# Editing a nanobody against Pcc1

One isoleucine, on a strand of the KEOPS complex subunit Pcc1 from Halorubellaceae, met all three CDRs of the starting nanobody. Around it lay a largely nonpolar surface, bordered by an acidic loop.

Target sequence: MAQTSLGRETEATVHLRVRVPDGASGDLLAGAATVVARIDALDDVDVEEITGITPNLNAIVVDVRATVTLRSEATDDSTVRADLEDGTGIEAVHEVALANRTAATA

Starting nanobody: QLQLVESGGGLVQAGGSMRLSCAASGSISDVFMGWHRQAPGKQRELVAAIVGRSTYYDDSVKGRFTISRDNTKNTVYLQMNSLKVEDTAVYYCARTDTPGSLDPDYWGQGTQVTVSS

Here is the predicted structure of the unmutated complex.
């Protein structure tokens, strides 16, 4: 029996500045992933690399590149950016690129 | 001017252990400190970092290497266990002060680690 076909989900490549509570997980990548995963608009998060680290008194601010899967099928860059910017612990959204747009038959 | 001096390198057989030390001439509390390595013919790469109570490890060393810091001695350590021939490199201690950057502002002179099979 064939598995249920995964339909195309909207994916985005994002470059974010994330505030990670100091010592929350010990591992900065895991800490950043946890913060980003709390964003309600996102279904899945894969933090791929750290591009910058800024120590702060109560937190470590990290710049990360991640691939995220969006819950909504129909969305645009500005909606995704707004949803990310509203996330607790998201200090900046540097870049958003919808991966399905570049992989689709558009 | 901040100085970073590495020590503890040398020759070790594969599967062995070694601890590197980096003595800083000034305070390293809450500073972004890292160990980088450069193997022959390769680019220098960040291996491990410590900042506050948080750490980062390259996937190639995760679970085998441990970075730590003694603020009273202004010293950063790299404990290297289960060493592999691929770990052979010059290891550099480094400090990054530029916010939002991984590029160090200060480098030590490096210490050679050679892992023989």
């Amino acid at each position: 029996m064939a598995q249920t076909s995964l339909g195309r989900e909207t994916e985005a490549t994002v470059h974010l500045r994330v505030r990670v509570p100091d010592g929350a997980s010990g591992d900065l990548l895991a800490g950043a992933a946890t913060v980003v995963a709390r964003i309600d608009a996102l279904d899945d998060v894969d933090v791929e690399e750290i591009t910058g680290i800024t120590p702060n008194l109560n937190a470590i601010v990290v710049d990360v590149r991640a691939t995220v899967t969006l819950r909504s099928e129909a969305t645009d860059d500005s909606t995704v950016r707004a949803d990310l910017e509203d996330g607790t612990g998201i200090e900046a959204v540097h870049e958003v690129a919808l991966a399905n747009r570049t992989a689709a038959t558009a | 001017q901040l100085q970073l001096v590495e020590s503890g390198g040398g020759l070790v057989q594969a599967g062995g252990s070694m601890r590197l030390s980096c003595a800083a001439s000034g305070s390293i509390s809450d500073v972004f400190m890292g160990w980088h390595r450069q193997a022959p013919g390769k680019q220098r790469e960040l291996v491990a970092a410590i900042v506050g109570r948080s750490t980062y490890y390259d996937d190639s060393v995760k679970g085998r290497f441990t970075i730590s810091r003694d603020n009273t001695k202004n010293t950063v350590y790299l404990q290297m266990n289960s060493l592999k021939v691929e770990d052979t490199a010059v290891y550099y201690c480094a400090r990054t002060d530029t916010p939002g950057s991984l590029d160090p502002d200060y480098w030590g002179q490096g210490t050679q680690v050679t892992v023989s099979s």

All structures and outcomes here were predicted computationally, and none was tested by experiment. Numbering runs sequentially along each chain, without an antibody scheme. Each mutant was compared with the current lead, initially the starting nanobody.

## 1. S54→F

With S54→F in CDR2, predicted binding was essentially unchanged, and the edit was not kept. The serine had hydrogen-bonded to target D22 and the G23 backbone while resting against L28. Phenylalanine instead lay against target V20, P21, D22, S25, L28 and I60, so the added packing may have just offset the lost bonds.

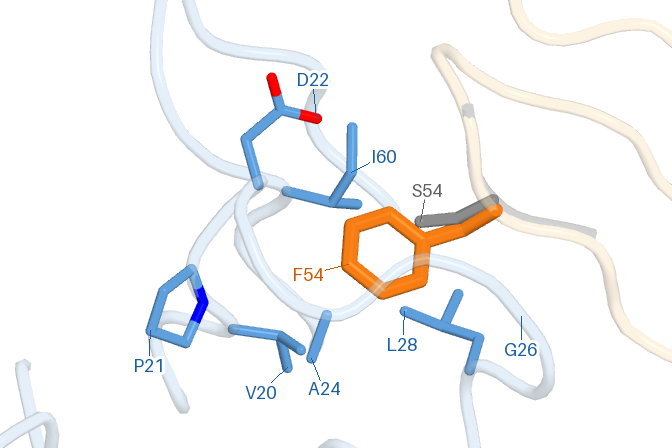
S54→F, with the old side chain gray, the new one orange, and target V20, P21, D22, L28 and I60 blue. Here and below, any dashes link polar atoms that lie close in one sampled model; only those that persist from model to model count as bonds in the text.

## 2. F32→Y

The CDR1 mutant F32→Y scored far below the current lead. Phenylalanine had packed against target I53, the central isoleucine, whereas the tyrosine mutant could not be placed reliably. Burying a hydroxyl without a partner may have been the cost.

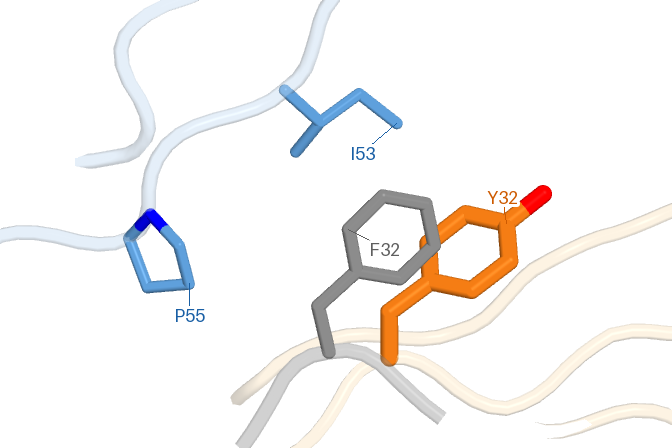
F32→Y beside target I53 and P55.

## 3. R53→G and L102→P

Combining R53→G in CDR2 with L102→P in CDR3 made the modelled interaction much weaker. The arginine had hydrogen-bonded to target D22, and the leucine had lain along the target strand from I50 to I53. No dependable arrangement emerged, and this mutant alone could not separate the two effects.

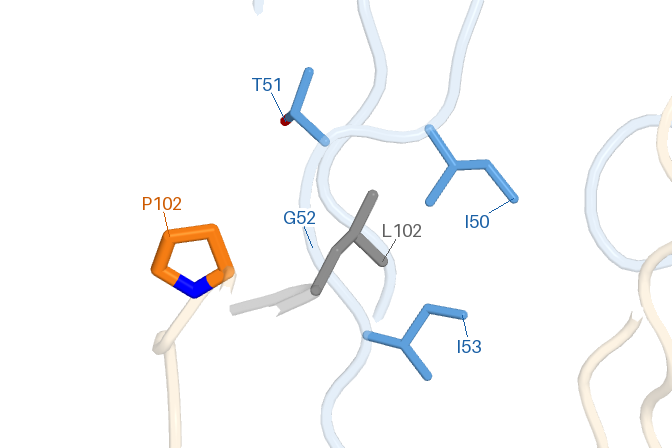
L102→P, overlaid on the earlier pose, with target I50, T51, G52 and I53.

## 4. D30→V and S101→M

The mutant carrying D30→V in CDR1 and S101→M in CDR3 was predicted to bind far more weakly. The aspartate had only grazed target P55, and the serine target G52 and I53. Such light contacts did not explain the loss, and the new side chains had no reliable placement.

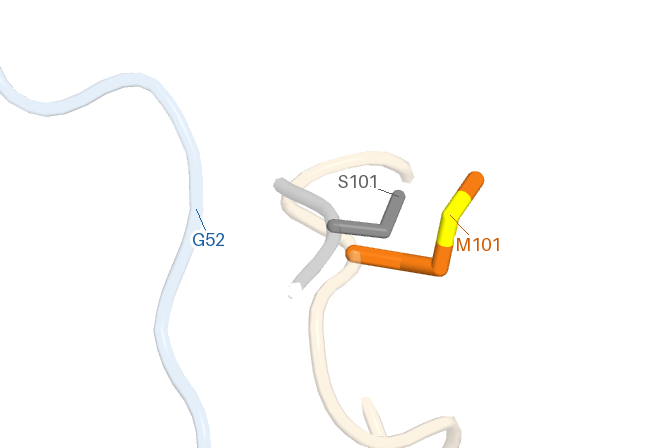
S101→M near target G52.

## 5. D30→E

D30→E scored level with the current lead and was not carried forward. The longer acid brushed target N56 and L57 as well as P55 but made no firm contact, consistent with a position at the rim of the interface.

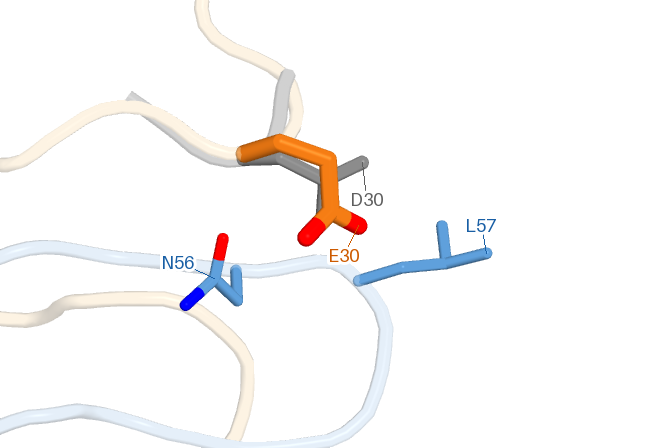
D30→E near target N56 and L57.

## 6. S101→D

Predicted binding was sharply reduced by S101→D. Serine had sat lightly against target G52 and I53, and the mutant's position was uncertain. Since methionine had also featured in a large loss, space beside this strand may be limited, and a carboxylate would also be costly to strip of water.

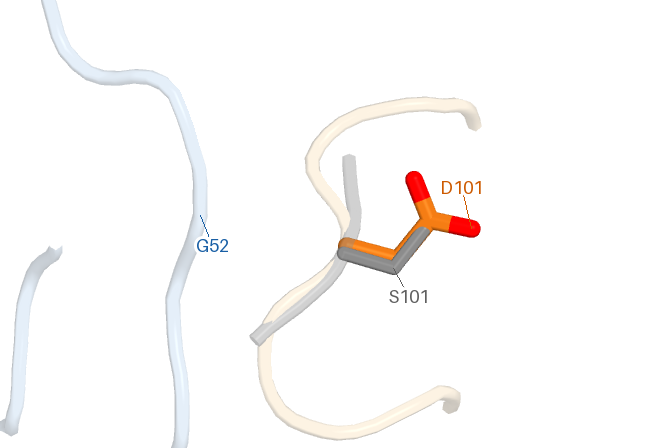
S101→D near target G52.

## 7. L102→P

On its own, L102→P was expected to give a much weaker binder. Leucine's packing along target I50 to I53 gave way to an ill-defined complex. Proline has less reach, lacks an amide hydrogen and restricts the backbone, any of which could have upset CDR3. This edit was enough to account for a loss like that of mutant 3.

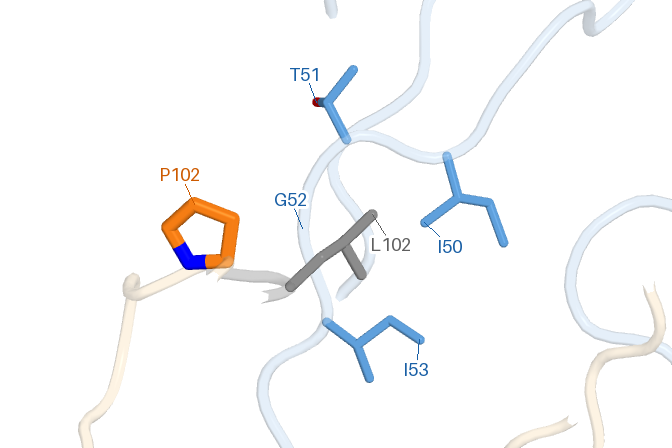
L102→P, superimposed on the earlier pose, beside target I50 to I53.

## 8. V51→L

The modelled interaction got weaker with V51→L in CDR2. Valine had nestled among target I53, P55 and I60, but the leucine mutant found no trustworthy fit. Both residues are hydrophobic, so shape was the likelier cause: leucine branches farther from the backbone.

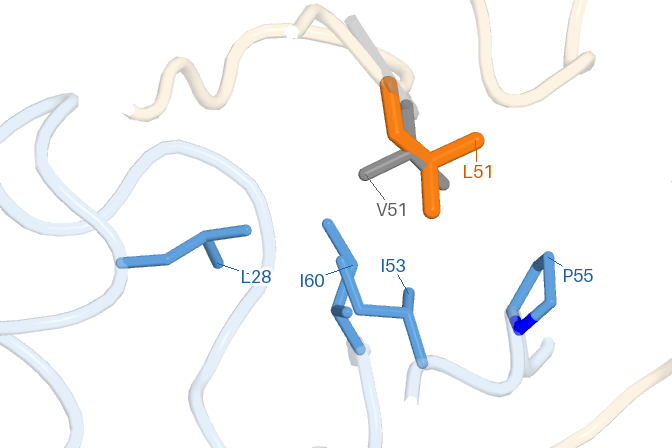
V51→L among target L28, I53, P55 and I60.

## 9. G100→L

G100→L in CDR3 scored far below the current lead. The glycine backbone had hydrogen-bonded to target T54, and the mutant's contacts could not be assigned with confidence. A close approach to the strand may depend on glycine's small size or backbone freedom.

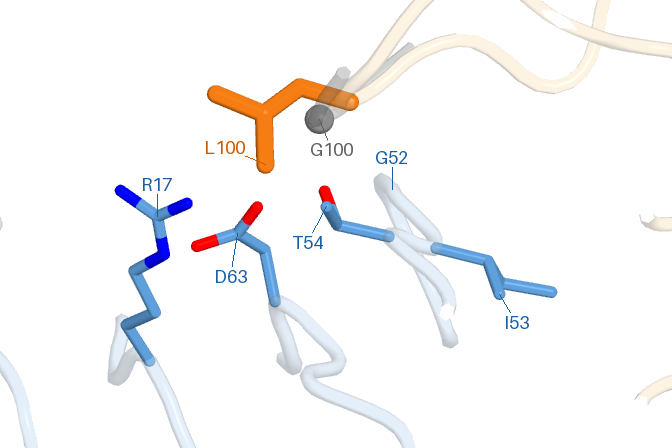
G100→L with target R17, G52, I53, T54 and D63.

## 10. S54→L

Predicted binding was improved by S54→L, and this mutant became the current lead. Leucine gave up serine's hydrogen bonds to target D22 and G23 and packed against V20, A24, S25, L28 and I60. It apparently suited this nonpolar patch better than the bulkier phenylalanine had.

Nearby, binder R53 exchanged its hydrogen bonds with target D22 for packing on S25 and a main-chain bond with G26. Binder P99 also gained contact with target T54.

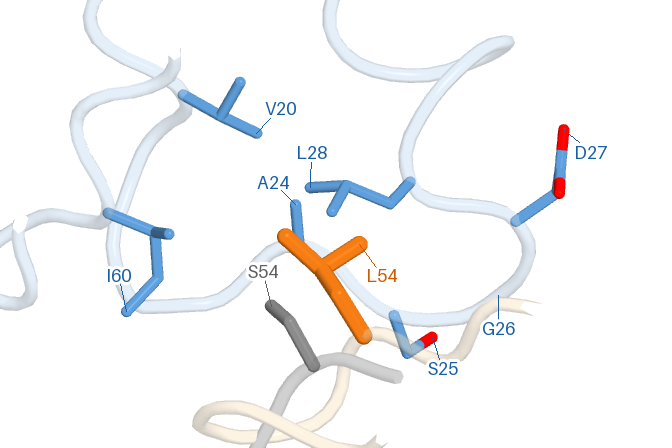
S54→L among target V20, A24, S25, L28 and I60.

## 11. T55→N

T55→N in CDR2 left predicted binding about the same, so threonine stayed. Both residues paired their backbone with that of target G26 and L28, which probably explains why the side-chain swap mattered little.

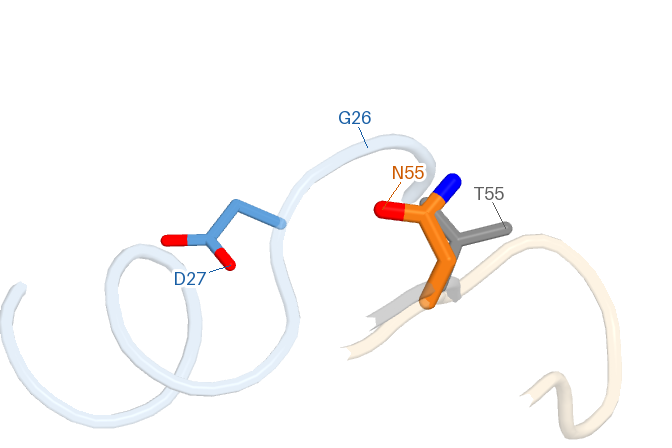
T55→N beside target G26 and D27.

## 12. V51→I and L54→S

Together, V51→I and L54→S gave a mutant predicted to bind much more weakly. Valine had contacted target P55 and I60, and leucine had covered the patch around target L28, but the new complex was too uncertain to read. Undoing the leucine plausibly contributed, though the isoleucine's part was not isolated.

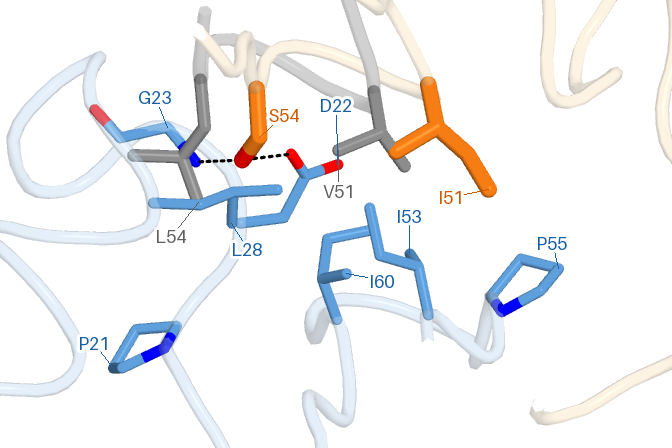
L54→S and V51→I with target D22, L28, I53, P55 and I60.

## 13. G52→R

G52→R in the binder's CDR2 scored above the current lead and was carried forward. Glycine had scarcely reached target I60. Arginine packed against it, formed a salt bridge with target D22, and hydrogen-bonded to the backbone of target N56 and A59. A long nonpolar stem with a charged tip seems well matched to this spot, apparently outweighing the contact lost between binder L54 and target V20.

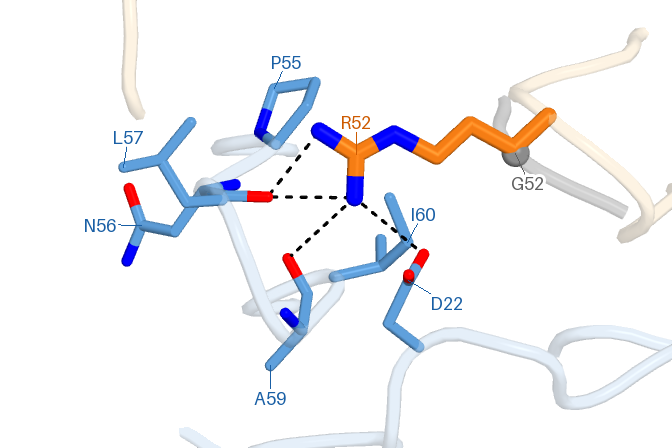
G52→R with target D22, P55, N56, A59 and I60.

## 14. L54→R

The L54→R mutant was expected to be a weaker binder. Arginine kept the packing on target L28 and I60 and hydrogen-bonded to the P21 and A24 backbone, but lost leucine's packing on A24 and S25. Binder R52 also gained contact with target P55. The new interactions probably did not repay placing a charge in a nonpolar patch.

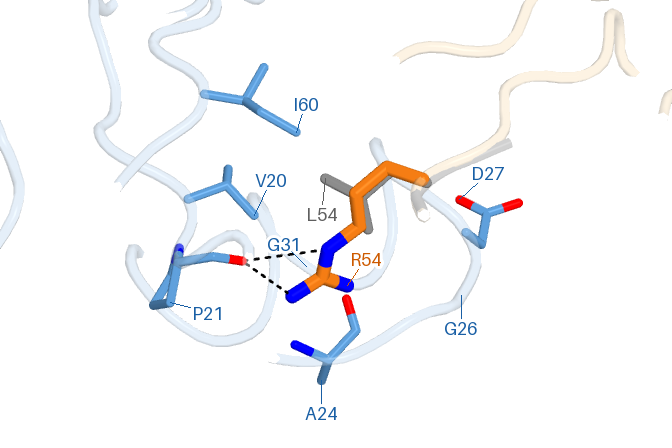
L54→R near target V20, P21, A24 and I60.

## 15. L54→S and L102→F

Pairing L54→S with L102→F greatly reduced predicted binding. Serine retained only target L28 from leucine's patch, and binder R53 lost its contacts with target S25 and G26. Phenylalanine still covered target I50 to I53. The contacts pointed toward the serine, although a cost from the larger ring could not be excluded.

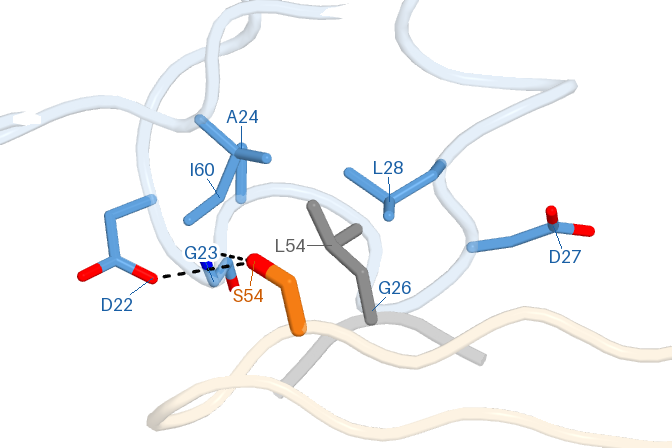
L54→S with target D22, A24, G26, L28 and I60.

## 16. R52→L

R52→L weakened the modelled interaction. Leucine still leaned on target I60, and binder V51 regained target I53, but the salt bridge to target D22 and the bonds to the N56 and A59 backbone vanished. This suggested that arginine's polar tip mattered beyond simply filling space.

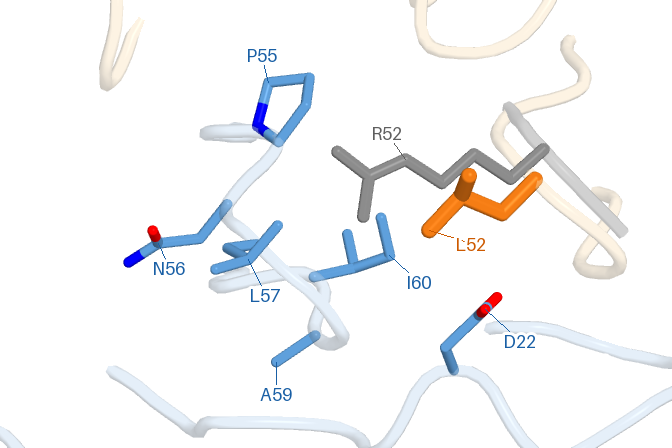
R52→L with target D22, N56, A59 and I60.

## 17. V51→I and L102→I

With V51→I and L102→I, the nanobody was predicted to bind more tightly, and both edits were kept. Binder I51 reached target P55 as well as I60, where valine in the current lead had packed only on I60. Binder I102 held target I50, T51 and G52 but let go of I53. The fuller packing at position 51 may have helped, but neither edit was tested alone.

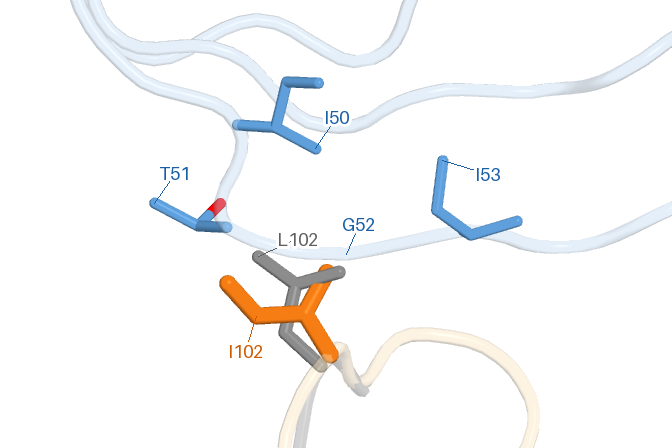
L102→I along target I50, T51, G52 and I53.

## The final design

Mutant 17 was the best overall, carrying V51→I, G52→R, S54→L and L102→I. It scored far above the starting nanobody, and its interface was predicted with moderate confidence.

Final sequence: QLQLVESGGGLVQAGGSMRLSCAASGSISDVFMGWHRQAPGKQRELVAAIIRRLTYYDDSVKGRFTISRDNTKNTVYLQMNSLKVEDTAVYYCARTDTPGSIDPDYWGQGTQVTVSS

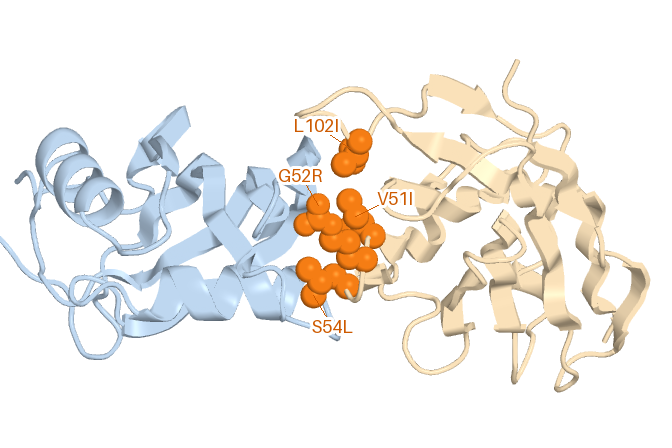
The final complex, with the target pale blue, the binder pale orange, and side chains that differ from the start as orange spheres.

## What this target wants from a binder

The predictions favor an interface built around CDR2. They prefer a β-branched hydrophobic residue at binder position 51 against target P55 and I60, arginine at 52 to reach target D22 and the N56 and A59 backbone, and leucine at 54 against target A24, S25 and L28. Binder R53 and T55 add main-chain bonds around target G26, while the rings of binder F32 and Y56 cover target I53 and the L29–I50 surface, respectively.

In CDR3, the predictions favor keeping small residues at 100 and 101, whose backbones paired with target I53 in the final design, and an aliphatic side chain such as isoleucine or leucine at 102 along the strand.

On the binder, they argue against tyrosine at 32, leucine at 51, 52 or 100, serine or arginine at 54, aspartate at 101 and proline at 102. Even on this nonpolar surface, added hydrophobic bulk appears to be favored only where its shape fits and the backbone pairing survives.